Designing a minibinder against alkylmercury lyase: worked variants

The target is alkylmercury lyase from Bacteria, an enzyme that breaks carbon–mercury bonds; the chain used here may be one domain of it. The site poses a mixed chemical problem. Nonpolar proline, leucine and isoleucine side chains sit close to a positively charged arginine and to negatively charged glutamates, so a binder has to cover greasy surface and answer charge within one small footprint. Structures and binding outcomes alike are computed here; nothing has been measured.

Target sequence: MTNPAQPTIPTSPATPAIEVLHVPDCPNLAPMLDRLREATDIPATTREVQTEADARALGMAGSPTLLINGVDPFALGTSGECSIACRLYRDENNQIVPAPSADQFRAALTRTTDPDESERL

Starting design, a minibinder of 69 residues: SLEVRIEKKSDDEYLVRIRHKGRRIELYVDKNLSPSLEEDLREGLKPFMPEKAIKRVYYFIIDFFKRLN

Folding the sequences together gives this model.
């Protein structure tokens, strides 16, 4: 009998988990959710984060933060300290915007689902 | 109360820290300010503060970079 099928890496489900972290008083949640809904039919969950310690533990680099499988695709490694401050984003033209564009969300979702799951093996 | 502080992070990159009625808001700007900066700030800050406060943030940023030159 030949080698069994290589086990998949244990880290990624077939459908990405999309979660939006936010503070209780951050009004930019709705704009981010609107742009997410333009970008994907995958439902996003929201999670309220109230403390600096939880922001650090969950990876919220300001409110709101998108996580795809627990990773913020708009973070630059450790740049932009995790915090409960409100954050603004940059679009594809490097302009400051209240939230990423739908196209930026689409690109982030493709990167997360492609590099490990589609190309591996 | 509205406070604005600008912190240089690199040769071209600056962090703008805003505090308005206890809320903290952060954003990065390039030394070569976008021509759409005022509109970008209006869109991004209108959930947090009235238009007059947004304009004060904008002019503070503009004035800071004028003094840099």
């Amino acid at each position: 009998m030949t080698n069994p099928a290589q086990p998949t890496i244990p880290t990624s489900p077939a459908t990405p988990a999309i979660e939006v972290l936010h503070v209780p008083d951050c009004p930019n949640l709705a704009p981010m959710l609107d742009r997410l809904r333009e970008a994907t039919d995958i439902p996003a969950t929201t999670r309220e984060v109230q403390t600096e310690a939880d922001a650090r533990a969950l990876g919220m680099a300001g409110s709101p933060t998108l996580l795809i499988n627990g990773v913020d695709p708009f973070a630059l490694g450790t740049s932009g300290e995790c915090s409960i401050a409100c954050r603004l984003y940059r679009d594809e033209n490097n302009q400051i915007v209240p939230a990423p564009s739908a196209d930026q969300f689409r690109a982030a979702l493709t990167r997360t689902t492609d590099p490990d799951e589609s190309e591996r093996l | 109360s509205l406070e604005v502080r600008i912190e240089k992070k690199s040769d071209d990159e600056y962090l703008v820290r805003i505090r308005h009625k206890g809320r903290r808001i952060e954003l990065y700007v390039d030394k070569n300010l976008s021509p759409s900066l005022e509109e970008d700030l209006r869109e991004g800050l209108k959930p947090f503060m009235p238009e007059k406060a947004i304009k004060r943030v904008y002019y503070f940023i503009i004035d800071f970079f004028k003094r840099l030159n």

In the starting model, the binder's strand 3 lies along the target's loop from I84 to L88. The backbones of binder residues R24 and E26 hydrogen-bond with the backbone there, and R24 also forms a salt bridge with target E52. The binder's I25 and L27 pack on C86 and L88. Its helix 1 approaches I96 through D40, and the loop after that helix sets P47 and F48 against target P27. Each variant below is made from the best design so far and compared with it.

1. Problem. The mutations are L to P at position 37, in helix 1, and F to I at position 48, in the following loop. Can the binder do without a helical leucine and an aromatic ring here?

Solution. This variant is expected to be a weaker binder, and the starting design remains the best so far. Before the change, F48 packs on target P27, N28 and C86, while L37 makes only slight contact with I96. Afterwards neither new residue is placed reliably. Proline tends to disrupt helices and isoleucine lacks the flat ring, so either could be responsible; the pair cannot be separated.

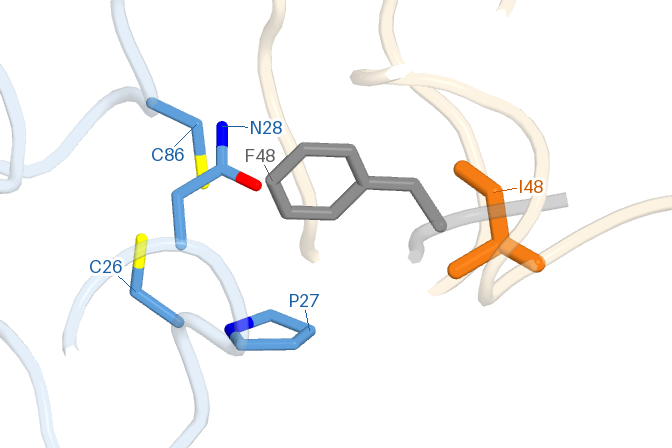
Close-up of F to I at position 48, the variant laid onto the earlier design's pose, with target residues C26, P27, N28 and C86; the old side chain is gray, the new one orange and the target blue. The close-ups each come from a single predicted structure, whose polar contacts are dashed; the text counts only contacts that most of the models share.

2. Problem. The mutation is D to F at position 40, in helix 1, where the aspartate packs on target I96. Does a large aromatic ring suit this isoleucine better than a small acid?

Solution. The variant is predicted to be a weaker binder, so the starting design stays in place. The aspartate's packing on I96 is not replaced by any contact that can be relied on. Phenylalanine is nonpolar like I96, but it is much larger than aspartate, and a likely reason is that its bulk is hard to fit.

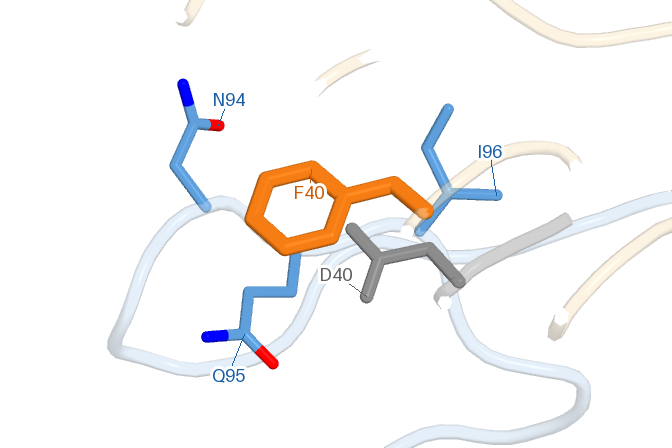
Close-up of D to F at position 40, with target residues N94, Q95 and I96.

3. Problem. The mutation is R to W at position 24, in strand 3. What happens when the side chain that pairs with target E52 becomes a neutral aromatic?

Solution. The two are expected to bind about equally well, and the starting design is kept. R24 has a salt bridge with E52, packing on A85 and backbone hydrogen bonds with C86. W24 loses the salt bridge but keeps the rest. The retained contacts may be what matters most, with the charge pair adding little.

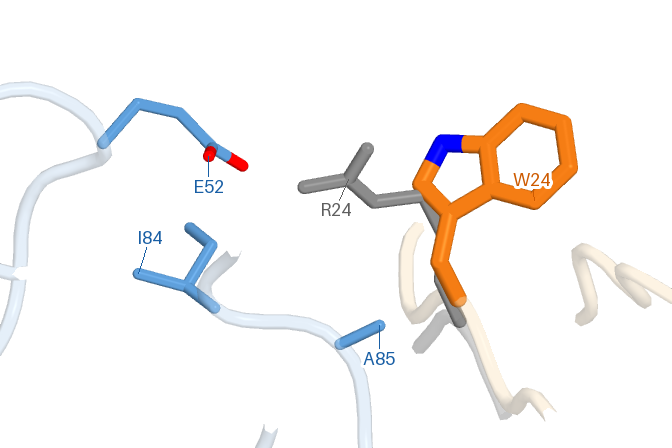
Close-up of R to W at position 24, with target residues E52, I84 and A85.

4. Problem. The mutation is E to D at position 13, in strand 2. The charge is unchanged and the side chain is shorter by one carbon. Can so small a change matter?

Solution. This variant is expected to be a far stronger binder, and it becomes the best design so far. E13 has no steady contact with the target, whereas D13 forms a salt bridge with R90. Elsewhere, the binder's Y28 exchanges a backbone hydrogen bond to R90 for packing on it, and L45 now packs on L88. Since both acids are negative, the shorter length is the probable reason the pairing forms.

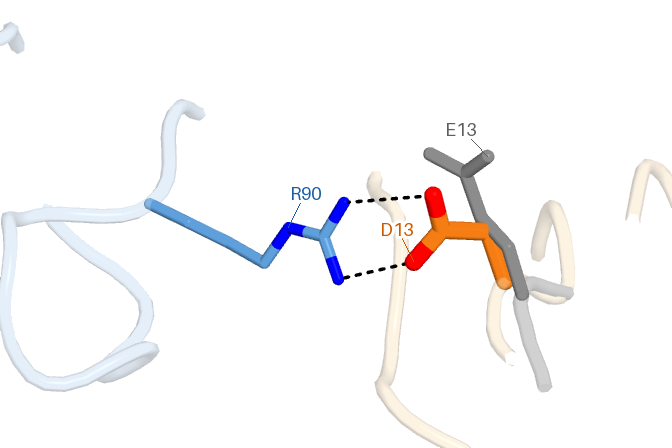
Close-up of E to D at position 13, the old binder laid onto the new pose, with target residue R90.

5. Problem. The mutation is R to D at position 23, in strand 3, where the arginine packs on target C86. Will a short acid serve in its place?

Solution. The variant is predicted to be a much weaker binder, and the design with D13 carries forward. R23's packing on C86 disappears, and D23 has no dependable position. Aspartate is shorter and reverses the charge, so it probably cannot supply the same cover.

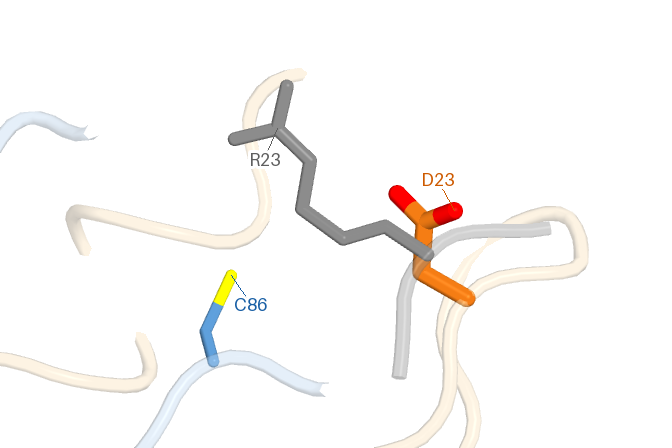
Close-up of R to D at position 23, the variant laid onto the earlier design's pose, with target residue C86.

6. Problem. The mutation is F to T at position 48, in the loop after helix 1. Here the ring is tested alone: can a small, polar side chain take its place?

Solution. Binding is expected to be far weaker, and the best design so far is unchanged. F48 packs on target P27 and C86; T48 makes no contact that the model supports with confidence. Threonine offers much less nonpolar surface, which plausibly leaves the proline and cysteine poorly covered.

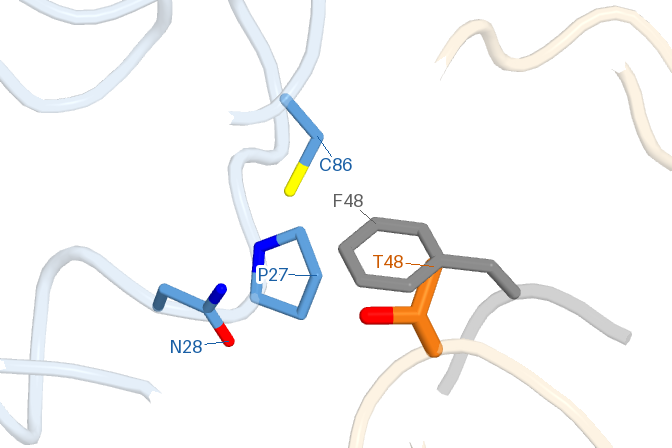
Close-up of F to T at position 48, with target residues P27, N28 and C86.

7. Problem. The mutations are G to Y at position 44 and L to A at position 45, neighbours in helix 1 facing target L88. Can bulk be moved from one position to the next?

Solution. The double variant is predicted to be a far weaker binder and is not carried forward. Previously L45 packs on L88 and G44 only grazes it; afterwards neither position is modelled reliably. Tyrosine may be too large where glycine was, and alanine offers less nonpolar surface than leucine, but the two effects cannot be told apart.

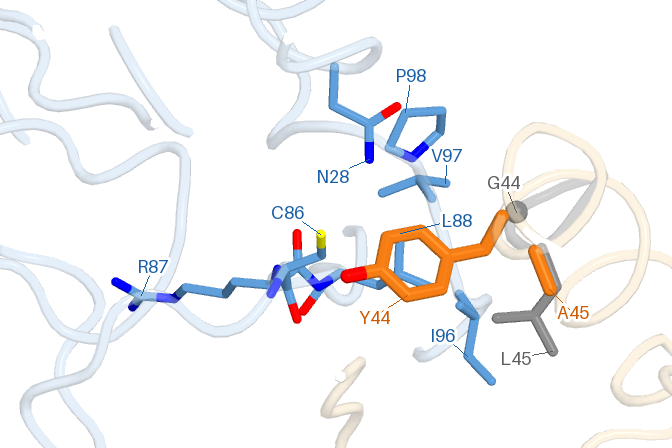
Close-up of G to Y at position 44 and L to A at position 45, the variant laid onto the earlier design's pose, with target residues N28, C86, R87, L88, I96, V97 and P98.

8. Problem. The mutation is D to T at position 40, in helix 1. In the best design so far, the aspartate packs on target Q95 and I96, and its side chain hydrogen-bonds to the backbone of I96. Is the acid needed?

Solution. Little change is expected in binding strength, so the aspartate stays. T40 keeps the packing on Q95 and I96 but loses the hydrogen bond. Threonine is also small, which may be why it is tolerated here when phenylalanine was not.

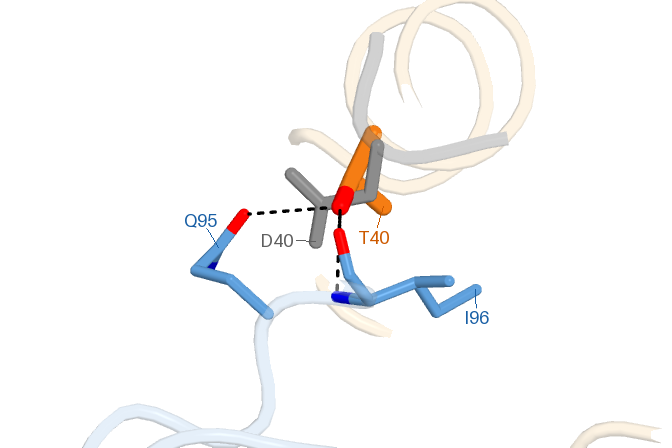
Close-up of D to T at position 40, with target residues Q95 and I96.

9. Problem. The mutations are L to F at position 15, in strand 2, and E to K at position 26, in strand 3. Lysine could pair with target E81. Does the new charge pair help?

Solution. The variant is expected to be a much weaker binder, and the best design so far stands. K26 does gain a salt bridge with E81 and a hydrogen bond to its backbone, while keeping E26's packing on A85 and its backbone bonds with C86 and L88. F15 only brushes E81, and the binder's Y28 loses its packing on R90. These contacts do not account for so large a drop, and the mutations are not separated.

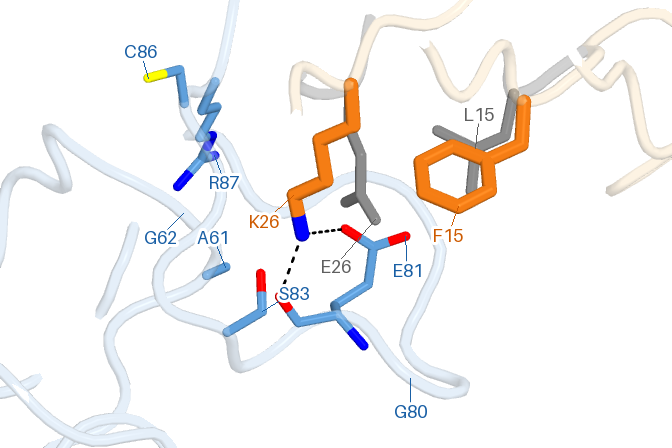
Close-up of E to K at position 26 and L to F at position 15, with target residues A61, G62, G80, E81, S83, C86 and R87.

10. Problem. The mutations are R to Y at position 23 and E to Q at position 26, both in strand 3. Can the strand give up two charges and keep its place?

Solution. It is predicted to bind far more weakly, and nothing is carried forward. R23's packing on C86, E26's packing on A85 and E26's backbone bonds with C86 and L88 are all without a trustworthy replacement. Both side chains lose their charge, yet the result cannot be assigned to either one.

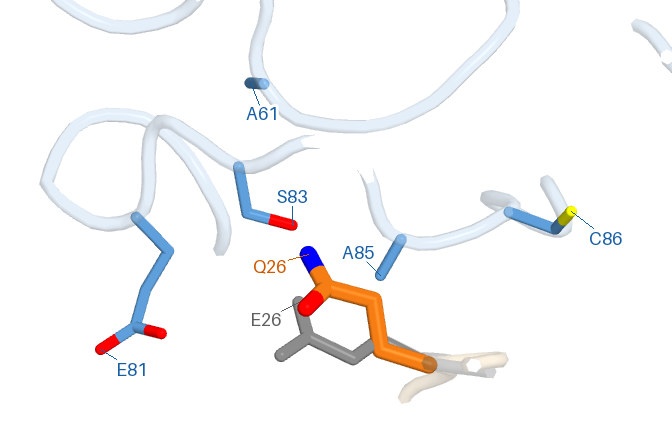
Close-up of E to Q at position 26, with target residues A61, E81, S83, A85 and C86.

11. Problem. The mutation is L to I at position 27, in strand 3, where leucine packs on target L88. Does a nonpolar side chain of the same size, branched closer to the backbone, do as well?

Solution. This variant is expected to be a far weaker binder, so leucine remains. I27 packs on L88 and also on I96, but the binder's Y28 loses R90 and its L45 loses L88. The changed shape may disturb these neighbours, at a cost the added contact does not repay.

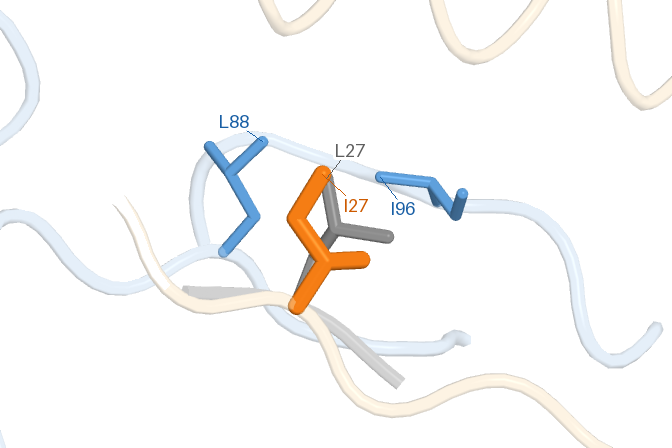
Close-up of L to I at position 27, with target residues L88 and I96.

12. Problem. The mutation is L to V at position 27, a side chain that is branched in the same way and smaller. Does reducing the size change the answer?

Solution. Again the variant is predicted to be a much weaker binder, and the best design so far holds. V27 touches L88 and I96, while Y28's packing on R90 and L45's packing on L88 are lost. Contact with I96 is evidently not sufficient by itself, and the lost neighbouring contacts are the likelier explanation.

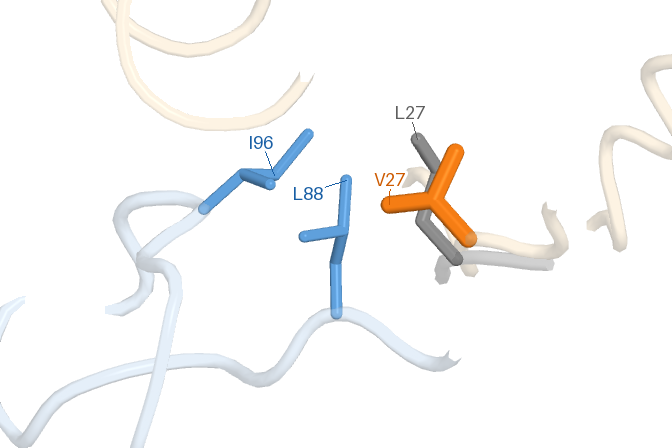
Close-up of L to V at position 27, with target residues L88 and I96.

13. Problem. The mutation is P to R at position 47, in the loop after helix 1, where the binder's proline packs on the target's P27. Can a long, charged chain cover the same proline?

Solution. Binding is expected to be far weaker, and P47 is retained. R47 still packs on P27, but the binder's Y28 no longer packs on R90. Arginine is flexible and charged where proline is rigid and nonpolar, which may suit this spot less well, though the contacts explain the size of the drop only in part.

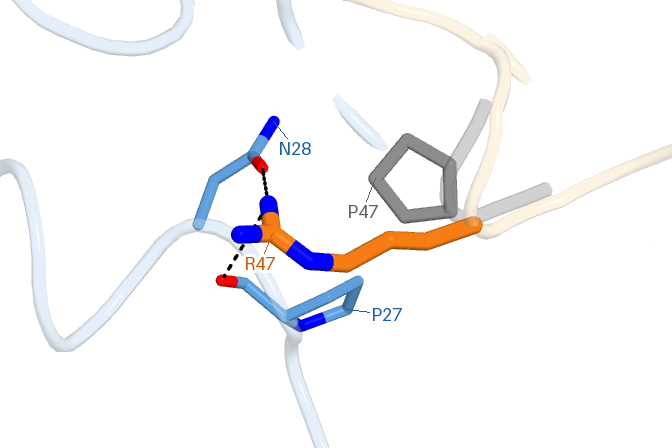
Close-up of P to R at position 47, with target residues P27 and N28.

14. Problem. The mutation is G to A at position 44, in helix 1, where glycine only skims target L88. What does one added methyl group do?

Solution. The variant is expected to be a stronger binder and becomes the best design so far, now carrying D13 and A44. A44 packs on L88, where glycine had no side chain to offer. A small nonpolar group against a leucine is a reasonable explanation.

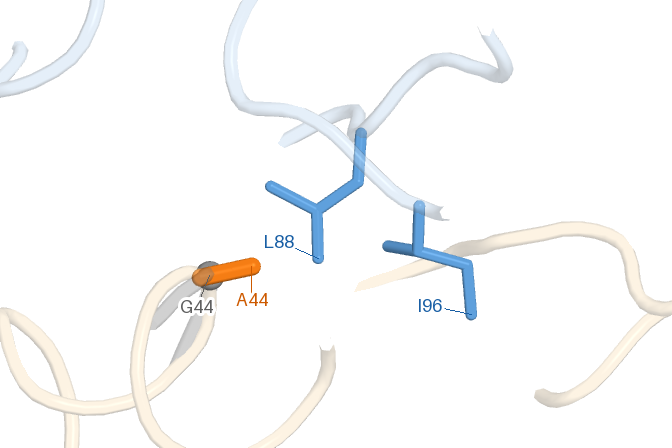
Close-up of G to A at position 44, with target residues L88 and I96.

15. Problem. The mutations are R to Y at position 24 and Y to M at position 28, both in strand 3. Can an aromatic and a flexible nonpolar chain replace the pair?

Solution. The predicted binding is about the same, and the best design so far is kept. Y24 loses the salt bridge with E52 but keeps A85 and the backbone bonds with C86. M28 packs on T78 as well as R90, and the binder's L15 and L27 reach S79 and I96. Gains and losses may offset each other; the pair does not show how.

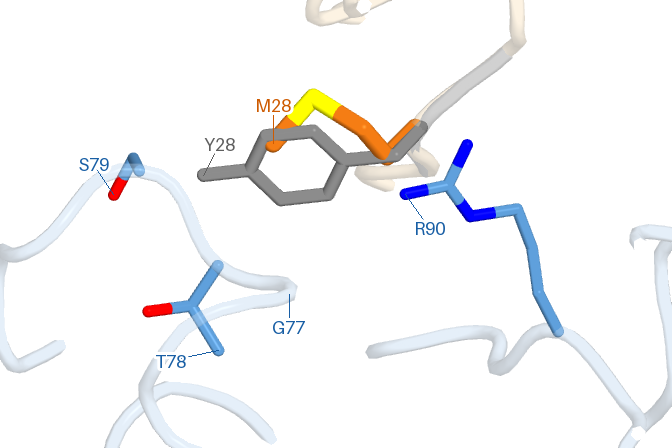
Close-up of Y to M at position 28, with target residues G77, T78, S79 and R90.

16. Problem. The mutation is D to F at position 30, in strand 3, beside target R90 and N94. Would a ring make more of a position that has only faint contact?

Solution. It is expected to be a weaker binder, so D30 stays. F30 packs on both R90 and N94, and the binder's L27 gains I96, so the contacts alone do not explain the loss. One possibility is that a large nonpolar ring is poorly suited to these polar neighbours.

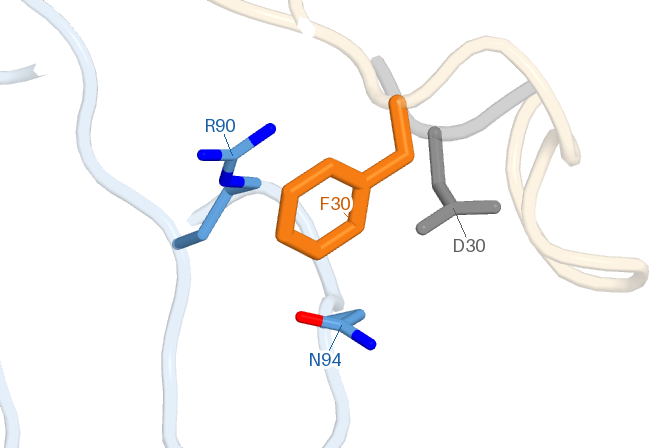
Close-up of D to F at position 30, with target residues R90 and N94.

17. Problem. The mutations are L to F at position 27 and D to N at position 30, both in strand 3. One enlarges a nonpolar side chain; the other removes a charge with little change in size. What does the pair do?

Solution. This variant is predicted to be a stronger binder and becomes the best design so far, with F27 and N30 joining D13 and A44. F27 packs on both L88 and I96, where leucine packs on L88 alone. N30 makes the same faint contact with R90 and N94 as aspartate. The broader nonpolar ring is a plausible source of the gain, but N30's share is untested.

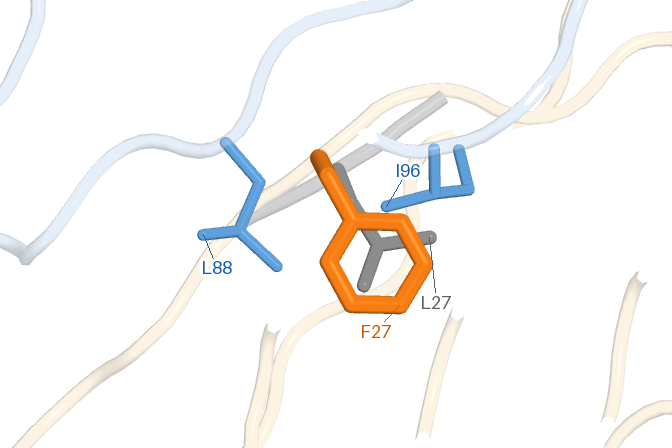
Close-up of L to F at position 27, with target residues L88 and I96.

18. Problem. The mutation is V to E at position 29, in strand 3, where valine lies at the margin of target R90 and I96. Does a second acid near the arginine strengthen the interface?

Solution. The variant is expected to be a far weaker binder and is not carried forward. E29 forms a salt bridge with R90, and Y28's backbone hydrogen-bonds to R90, but D13 loses its own salt bridge there and L45 its packing on L88. One acid appears to displace the other, so the charge pairing is exchanged, not added.

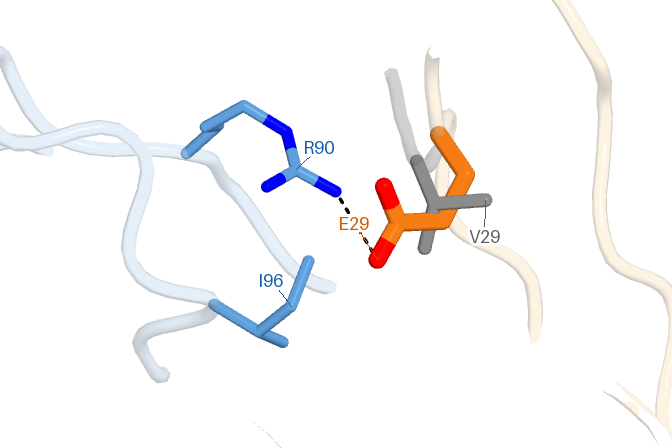
Close-up of V to E at position 29, with target residues R90 and I96.

The best design overall is the one reached with F27 and N30. It differs from the start by E to D at 13, L to F at 27, D to N at 30 and G to A at 44, and is predicted to be a far stronger binder than the starting design.

Final design: SLEVRIEKKSDDDYLVRIRHKGRRIEFYVNKNLSPSLEEDLREALKPFMPEKAIKRVYYFIIDFFKRLN

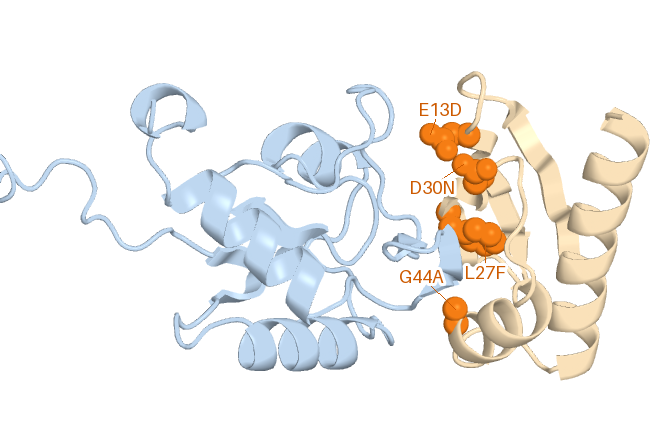
The whole final complex, with the target pale blue, the binder pale orange and the side chains that differ from the start shown as orange spheres.

What this target wants from a binder, as far as the predictions favor anything, is a nonpolar core with one well-placed acid. Target L88 and I96 call for nonpolar side chains: phenylalanine at 27, supported in a pair with N30, and alanine at 44, supported alone. Isoleucine and valine at 27 are disfavored. Leucine at 45 belongs to the same patch, though its replacement was tried only alongside another change. Target P27 and C86 favor phenylalanine at 48 and proline at 47.

Target R90 favors aspartate at 13, not glutamate, and a competing acid at 29 is best avoided. Arginine at 23 should stay, since aspartate there is strongly disfavored. Glutamate at 26 also looks worth keeping, although both of its replacements came with partner mutations. Position 24 is more forgiving: its backbone bonds with C86 persist when the salt bridge with E52 is lost. Position 40 accepts a small polar side chain but not phenylalanine, and phenylalanine is also disfavored at 30. The broader caution is that a new contact is no guarantee of stronger predicted binding, particularly when neighbouring contacts are lost in making it.